# Variants of an antibody Fv against an ACT domain protein

## The starting design

The starting design is an antibody Fv set against strands and loops of an ACT domain-containing protein from Verrucomicrobiota. All structures and outcomes here come from computation, not measurement. Numbering runs sequentially along each chain.

Target: MRLKQISVFLENTPGHLEGVCKAVADAGVNLETITIAETKEYGIVRAVVDNPEKAAEALKSAGYFAKIVEVLAVEVDDKPGALLSILKKTSSAGLNIEYMYALTRPFRDKPVMAMSFKDIGAAEKLLSE

Starting design: VH: QVQLVQSGAEVKKPGASVKVSCKASGYTDEIFTEHWVRQAPGQGLEWMGRIGIQRGTTKYAPRLQDRVTMTRDTSTSTVYMELSSLRSEDTAVYYCARLVFHEDNDGKVEEYWGQGTTVTVSS VL: DVVMTQSPLSLPVTLGQPASISCKSSQSLLDKYGHNHLNWFQQRPGQSPRRLIYKASNRDSGVPDRFSGSGSGTDFTLKISRVEAEDVGVYYCMQSDDEPWTFGQGTRLEIK

Co-folded model of the target and the binder:
């Protein structure tokens, strides 16, 4: 299943994460999942929200550079080795995961991982067998 | 493809100021940090400082910090580098370089360079 | 400031032969995320610098695979497996680990 993620690019300076969260909250958009990744050059906030278009507009209006991108939502059995099995499958097919994180939706009965791929169509096809 | 276009060559007298512009010729809805680097005739490269387009945050090389100012115009994605109290030692080619991040580019920071602007300081 | 030292400063090479350039930094360029912030640039005569290698070993877009970077910490190497006529120019290493960014002195590559 494809999932819309908001990517917000930040200069590595204090207070930016708070400003991002404020802009989303002021727009009345609910944050379902948020993670931050840093490089030496700048940081990236990755968020899943209940209204990605509204959140992106609010972030842009607040002066942030934000994009909506697609990632895969991958169900993972709640068993030892389940994620490893998925990683072996994608690795054997030559599909590199660029990044991933757990989704925090409380009403799911299985863990769900957000996974980013360069070729999301190929990854989606592979993982839907 | 993004190209950076800098303003034209300048001839200045000692004590004057110069302001060099750097503008993208492609789409500009990317986040970037712009760095300025200069090269005196027959010499190597010297980093002058940088400015972030999103918030305008600057950092300048300590040797130049009293004389260099960088500003941006977000509506045109144009950055300006101004160097004041010019000396003959400031004769150089001045380059802008942009570090641009794309989510879908394997986390690589893309780097684009302007064509350079020759600034000559002579009496 | 981080001092970057290149060797050799002049590199005459026979067309089709390999070339190797050393770069040493006065402090480690390895960050807490495991990345070495060492870059290699090419400047052809009359042109702007062009990045060849970033994070010590990653080739930039459009850079031929005869260029490779290696090293970690304080010692880095740029290799050209088979020098071509268009490779003439000056090569710079540059550290982007600490501001101010600093460059090596440059290595002038010429065809013998």
């Amino acid at each position: 299943m494809r999932l819309k993620q908001i990517s917000v690019f930040l200069e590595n300076t204090p207070g930016h994460l708070e400003g991002v969260c404020k802009a989303v909250a002021d727009a009345g958009v609910n944050l379902e999942t948020i993670t931050i990744a840093e490089t030496k050059e700048y940081g990236i906030v990755r968020a899943v929200v209940d209204n990605p278009e509204k959140a992106a507009e609010a972030l842009k209006s607040a002066g942030y550079f934000a994009k909506i991108v697609e990632v895969l939502a991958v169900e993972v059995d709640d068993k030892p080795g389940a994620l490893l099995s998925i990683l072996k499958k994608t690795s054997s097919a030559g599909l590199n995961i660029e990044y991933m994180y757990a989704l925090t939706r409380p009403f799911r009965d299985k863990p769900v991982m957000a996974m980013s791929f360069k070729d999301i169509g190929a990854a989606e096809k592979l993982l839907s067998e | 493809q993004v190209q950076l276009v800098q303003s034209g060559a300048e001839v200045k007298k000692p004590g004057a100021s110069v302001k060099v512009s750097c503008k993208a010729s492609g789409y500009t809805d990317e986040i970037f940090t712009e760095h300025w680097v200069r090269q005196a005739p027959g010499q190597g490269l010297e980093w002058m400082g940088r400015i972030g387009i999103q918030r305008g945050t600057t950092k300048y090389a300590p040797r130049l910090q009293d004389r260099v100012t960088m500003t941006r115009d977000t509506s045109t994605s144009t950055v300006y580098m101004e160097l004041s109290s010019l000396r003959s030692e400031d004769t150089a080619v001045y380059y802008c370089a942009r570090l641009v991040f794309h989510e879908d580019n394997d986390g690589k920071v893309e780097e684009y360079w302007g064509q350079g602007t020759t600034v000559t300081v002579s009496s | 400031d981080v001092v970057m030292t290149q060797s050799p400063l002049s590199l005459p090479v026979t067309l089709g032969q390999p070339a190797s350039i050393s770069c040493k930094s006065s402090q480690s360029l390895l960050d807490k995320y495991g990345h070495n912030h060492l870059n290699w640039f090419q400047q052809r005569p009359g042109q702007s610098p062009r990045r060849l290698i970033y994070k010590a070993s990653n080739r930039d877009s459009g850079v031929p695979d005869r260029f490779s970077g290696s090293g970690s910490g304080t010692d880095f190497t740029l290799k050209i497996s088979r020098v071509e006529a268009e490779d003439v120019g000056v090569y710079y290493c540059m550290q982007s680990d600490d501001e101010p960014w600093t460059f090596g002195q440059g290595t002038r590559l010429e065809i013998k």

The heavy chain covers a group of aromatic target residues: heavy Ile31 lies against Phe9 and Phe65, heavy Phe101 against Phe9 and Tyr42, and CDR-H2 against Tyr64. Heavy Glu103 forms a salt bridge with target Arg46. The light chain meets target Glu38 through Tyr33, and target Lys40 through His37 and Asp97.

## Heavy E30P

Proline replaces heavy Glu30, a CDR-H1 residue that only grazes target Phe65. Predicted binding is essentially unchanged. Pro30 rests against Phe65, while heavy Thr57 loses its hydrogen bond to target Glu11. The working design, meaning the best so far, keeps Glu30.

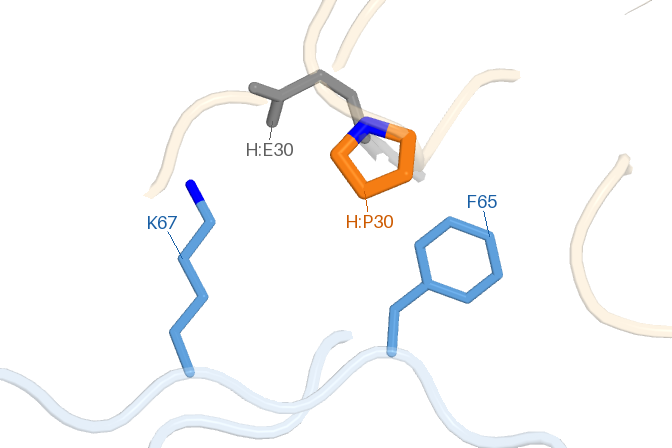
Heavy E30P, with the old side chain in gray, the new one in orange, and target Phe65 and Lys67 in blue. In every panel, a dashed line is a polar contact in that particular model; the text counts only contacts that most of the models share.

## Heavy D106I

Heavy Asp106 in CDR-H3 forms a salt bridge with target Lys118 but also sits near the negative charge of target Glu98. Replacing it with isoleucine is predicted to stabilize the complex.

Ile106 nestles among target Ala37, Glu38, Thr39, Tyr42 and Ile44, with a backbone hydrogen bond to Tyr42. Heavy Glu103 also gains contacts with target Ser7 and Arg46. The branched hydrocarbon probably helps by covering nonpolar surface while removing a charge repulsion. This variant becomes the working design.

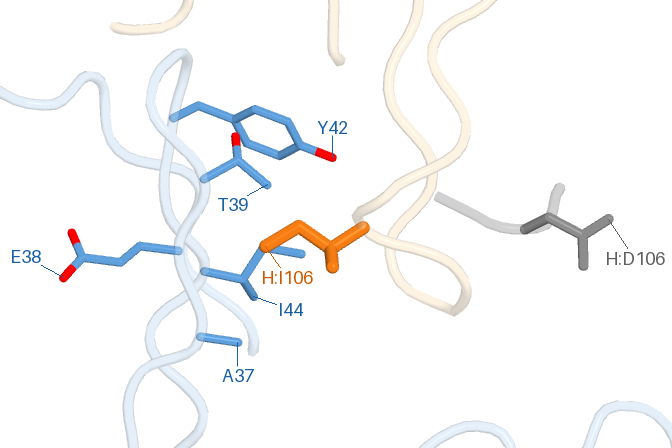
Heavy D106I near target Ala37, Tyr42 and Ile44, with the old binder overlaid on the new pose.

## Heavy I31L

Heavy Ile31 in CDR-H1, which touches target Phe9 and Phe65, becomes leucine. The variant is about as likely to bind, by the model. Leucine reaches the same two rings, suggesting that the position of the branch matters little. Ile31 stays.

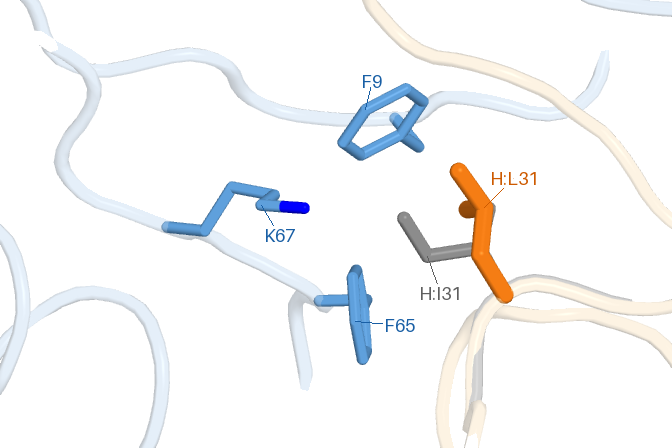
Heavy I31L beside target Phe9, Phe65 and Lys67.

## Heavy D104S

In the working design, heavy Asp104 of CDR-H3 lies against the like-charged target Glu98 and pairs with target Lys118. Serine here is expected neither to help nor to hurt. It gives up the salt bridge but hydrogen-bonds to Glu98, plausibly an even trade, and is not carried forward.

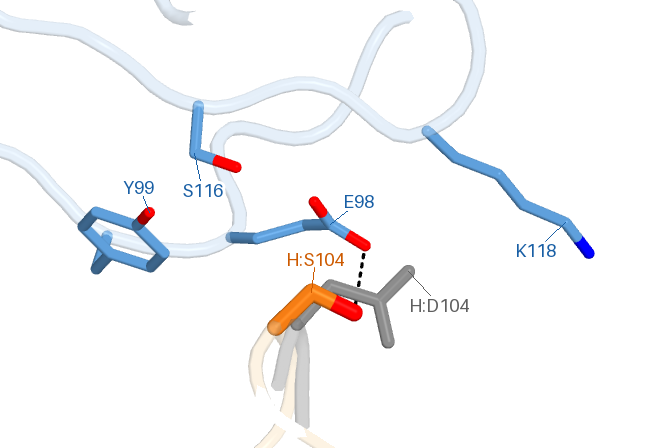
Heavy D104S with target Glu98, Tyr99, Ser116 and Lys118.

## Heavy D104L

Leucine takes the place of the same aspartate, removing the charge beside target Glu98 and Lys118. Predicted binding holds level.

Leu104 contacts target Glu98 and Tyr99, and heavy Glu103 switches its salt bridge from target Arg46 to Lys67. These and other gains and losses may cancel. The working design retains Asp104.

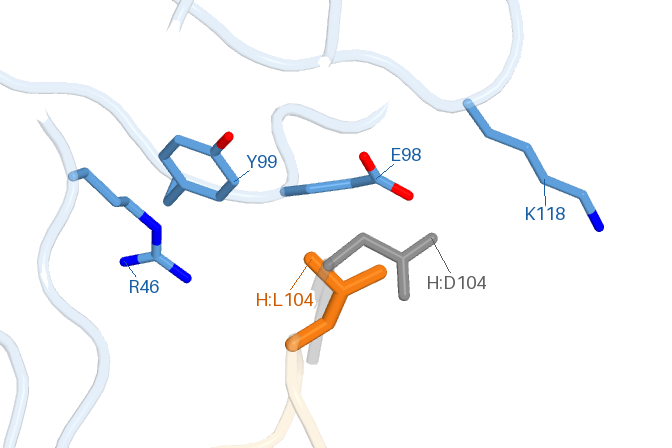
Heavy D104L with target Arg46, Glu98, Tyr99 and Lys118.

## Light H37Q

Light His37 in CDR-L1 leans on target Lys40 and hydrogen-bonds to target Glu41. Its replacement by glutamine gives a comparable predicted binder. Gln37 reproduces both interactions, which likely explains the tie. His37 remains.

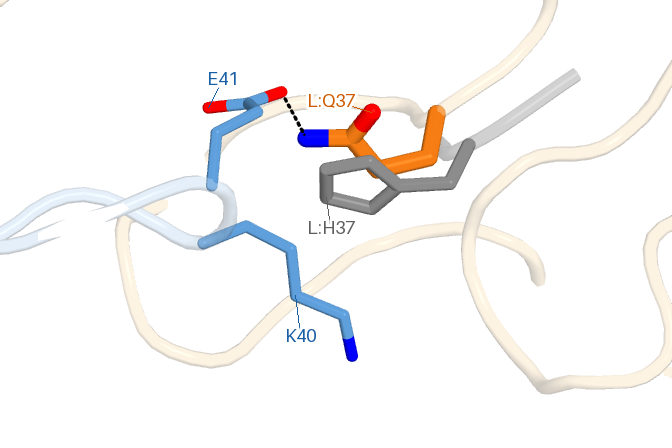
Light H37Q next to target Lys40 and Glu41.

## Heavy Q54N

Heavy Gln54 in CDR-H2 hydrogen-bonds to the target backbone at Phe9 and Glu11 and touches target Tyr64. Shortening it to asparagine is predicted to improve binding.

Asn54 bonds to the backbone of target Phe9 and Phe65, also bonds to Glu11, and keeps the Tyr64 contact. The shorter amide seems well placed to bridge two target segments, with less flexibility to lose on binding. It joins the working design.

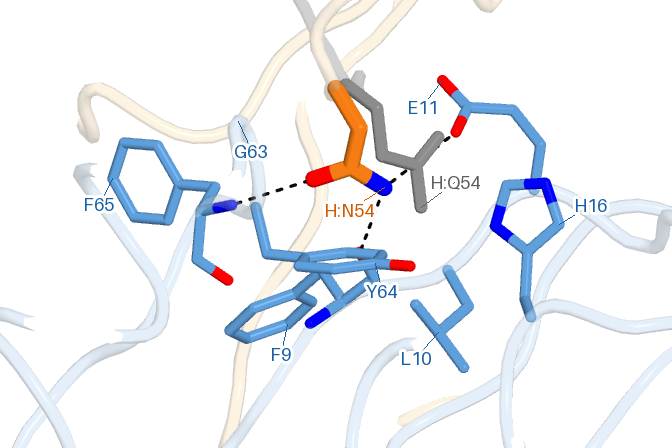
Heavy Q54N among target Phe9, Glu11, Tyr64 and Phe65.

## Heavy E103V, heavy D104W and light K55Y

This variant puts valine at heavy 103, tryptophan at heavy 104 and tyrosine at light 55. Heavy Glu103 hydrogen-bonds to target Gln5, Ser7 and Tyr99 besides pairing with Arg46. Heavy Asp104 pairs with target Lys118, and light Lys55 in CDR-L2 scarcely reaches target Glu41.

The combination is predicted to destabilize the complex severely. No reliable pose emerges, so new contacts cannot be assigned. Valine cannot supply glutamate's polar network, and tryptophan may be too bulky, but no single replacement can be blamed. None is kept.

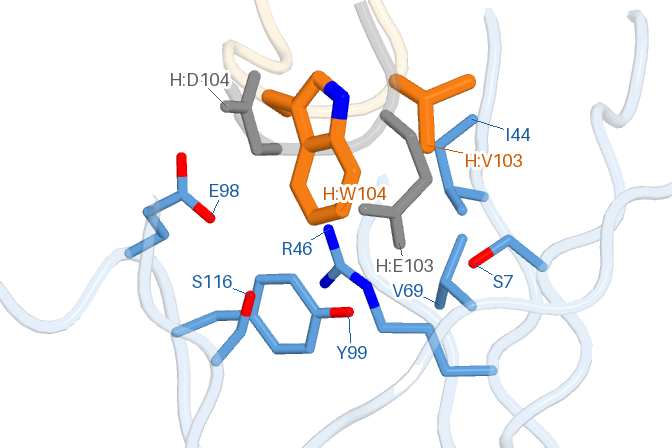
Heavy E103V and D104W with target Ser7, Arg46, Glu98 and Tyr99.

## Heavy H102Y

Tyrosine replaces heavy His102, a CDR-H3 residue in only marginal contact with target Phe9, Tyr42 and Ile44. The prediction hardly moves. Tyr102 is just as peripheral, so this side chain probably contributes little, and histidine stays.

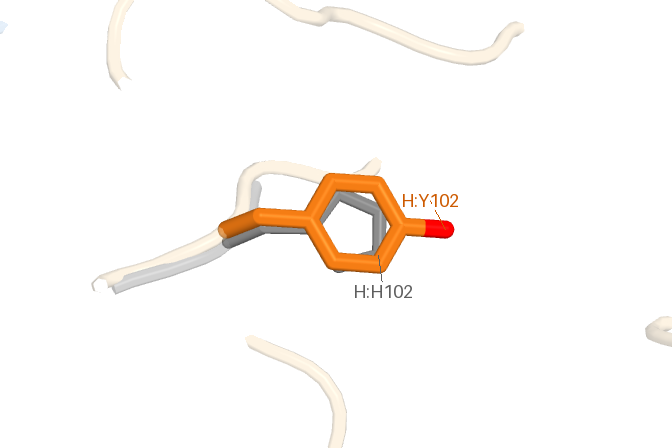
Heavy H102Y, with no target residue near enough to draw.

## Heavy I106K

Heavy Ile106, seated among target Ala37, Tyr42, Ile44 and their neighbors, becomes lysine. By the model, this variant is far less likely to bind.

Lys106 finds no steady partner. Heavy Asp104 also loses target Glu98 and Lys118, and light Tyr33 loses its hydrogen bond to target Glu38. Since aspartate also trails isoleucine here, the patch appears to disfavor charge of either sign, which is costly to remove from water. Ile106 is retained.

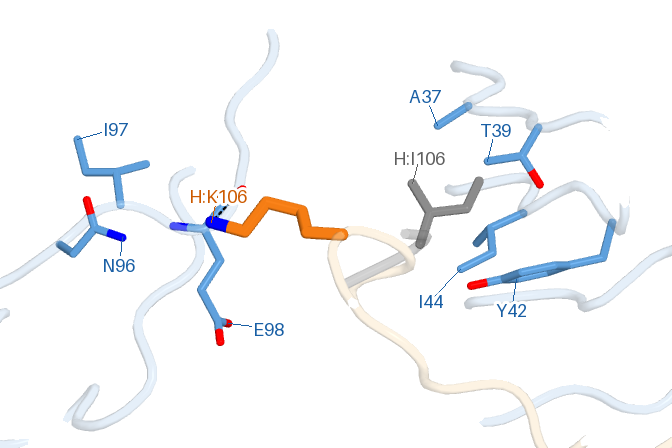
Heavy I106K with target Ala37, Tyr42, Ile44 and Glu98.

## Heavy D104F

Phenylalanine replaces heavy Asp104 beside target Glu98 and Lys118. This is expected to hurt considerably.

The ring contacts target Glu98 and Tyr99, while heavy Glu103 loses contacts with target Gln5 and Ser7 and gains a salt bridge to Lys67. Leucine causes similar shifts without a penalty, so the contacts alone do not explain the drop. A larger, rigid ring may be harder to accommodate. The variant is set aside.

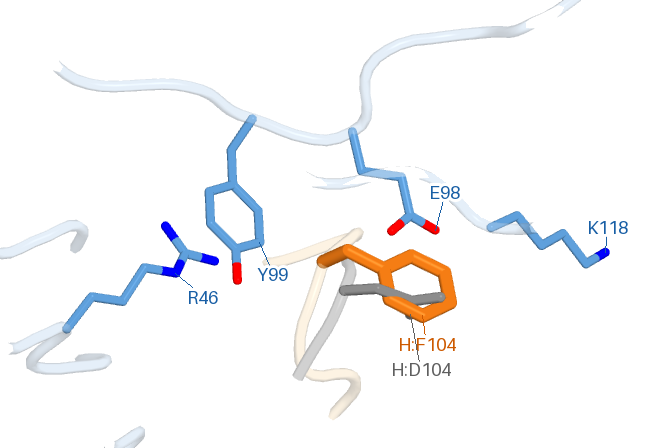
Heavy D104F with target Arg46, Glu98, Tyr99 and Lys118.

## Heavy I31P, F101Y and D104N

Proline replaces heavy Ile31, which now touches target Phe9, Phe65 and Lys67. Tyrosine replaces heavy Phe101 against target Tyr42, and asparagine replaces heavy Asp104 by target Glu98 and Lys118. The result is a better predicted binder.

Pro31 keeps target Phe9 and Phe65, Tyr101 reaches target Phe9 as well as Tyr42, and Asn104 hydrogen-bonds to target Glu98 while giving up the salt bridge. Added aromatic packing and relief of repulsion may both contribute, but their shares cannot be separated. All three replacements enter the working design.

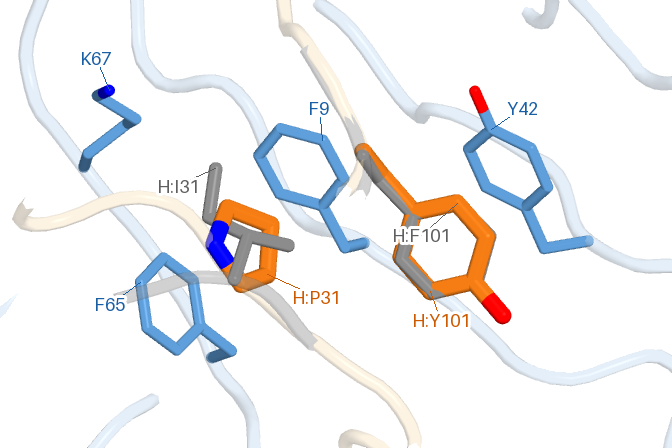
Heavy I31P and F101Y with target Phe9, Tyr42, Phe65 and Lys67.

## Heavy D29N, heavy I53L and light D97G

Heavy Asp29, at the fringe of target Phe65 and Lys67, becomes asparagine. Heavy Ile53, packed against target Phe9, Glu11 and Phe65, becomes leucine. Light Asp97 in CDR-L3, paired with target Lys40, becomes glycine. Together they are predicted to impair binding.

Asn29 remains peripheral, Leu53 loses both aromatic contacts, and Gly97 keeps a backbone hydrogen bond but has no charge to offer. Heavy Asn54 also loses its packing against target Tyr64. Any of these losses could matter, and the working design is unchanged.

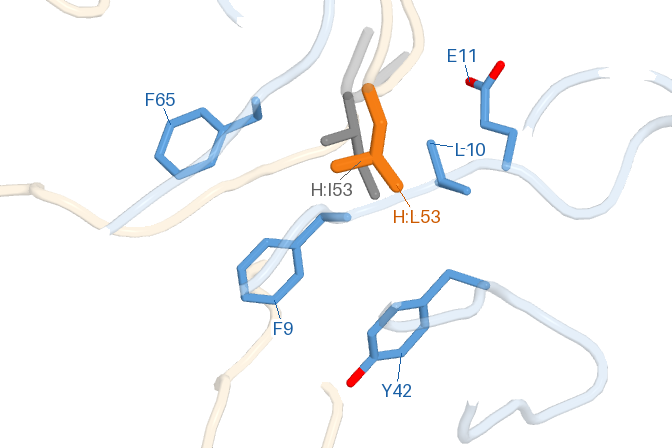
Heavy I53L near target Phe9, Glu11, Tyr42 and Phe65.

## Heavy T57Q

Heavy Thr57 in CDR-H2 touches and hydrogen-bonds to target Glu11. With glutamine instead, predicted binding is much the same. The packing survives without the hydrogen bond, suggesting that this bond is dispensable. Thr57 stays.

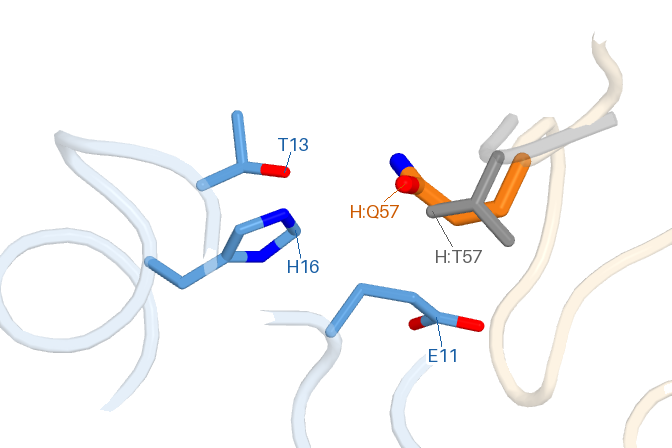
Heavy T57Q with target Glu11, Thr13 and His16.

## Heavy N54L

Leucine replaces heavy Asn54, whose amide links target Phe9, Glu11 and Phe65. This makes a poorer predicted binder.

Leu54 touches target Glu11 and Tyr64 and keeps a backbone hydrogen bond, but its side chain can form none. Heavy Arg55 also loses its hold on target Ser61 and Gly63. Because leucine is close to asparagine in size, the missing polar group is the likely cause. Asn54 is kept.

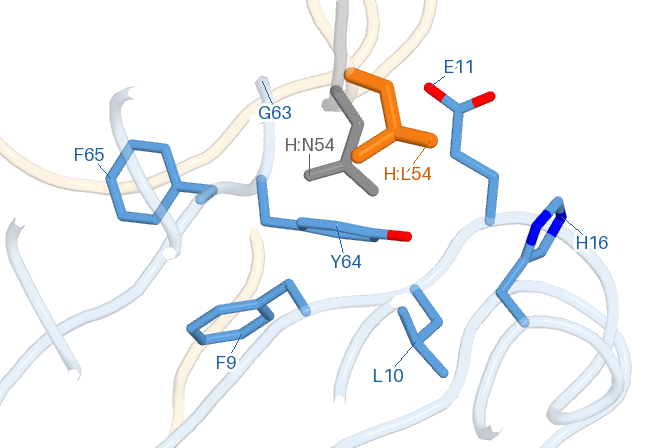
Heavy N54L among target Phe9, Glu11, Gly63, Tyr64 and Phe65.

## The final design

The best design overall carries heavy I31P, Q54N, F101Y, D104N and D106I, and is a far better predicted binder than the start.

Final design: VH: QVQLVQSGAEVKKPGASVKVSCKASGYTDEPFTEHWVRQAPGQGLEWMGRIGINRGTTKYAPRLQDRVTMTRDTSTSTVYMELSSLRSEDTAVYYCARLVYHENNIGKVEEYWGQGTTVTVSS VL: DVVMTQSPLSLPVTLGQPASISCKSSQSLLDKYGHNHLNWFQQRPGQSPRRLIYKASNRDSGVPDRFSGSGSGTDFTLKISRVEAEDVGVYYCMQSDDEPWTFGQGTRLEIK

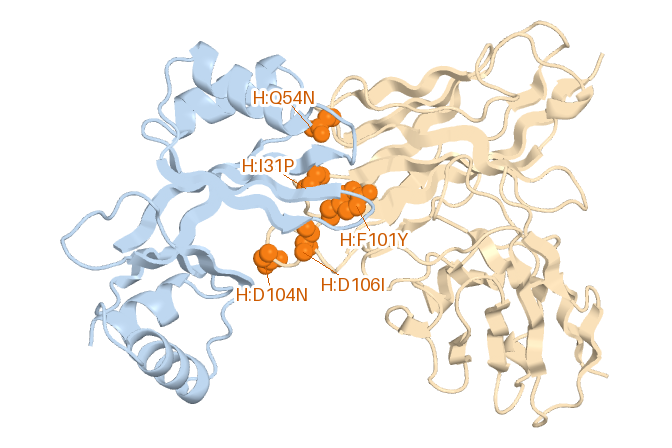
The final complex, with the target in pale blue, the binder in pale orange, and side chains that differ from the start as orange spheres.

## What this target wants

The predictions most clearly favor a branched nonpolar side chain at heavy 106, against target Ala37, Tyr42 and Ile44, and a short amide at heavy 54, bridging the target backbone at Phe9 and Phe65. They also favor heavy Pro31, Tyr101 and Asn104 as a set.

Heavy Ile53 covers target Phe9 and Phe65, while acidic residues at heavy 103 and light 97 pair with target Arg46 and Lys40, respectively. These seem worth preserving, although each is replaced only in combination. Heavy 30, 31, 57 and 102 and light 37 tolerate the alternatives tried.

The predictions argue against charge at heavy 106, a nonpolar side chain at heavy 54, and an aromatic ring at heavy 104.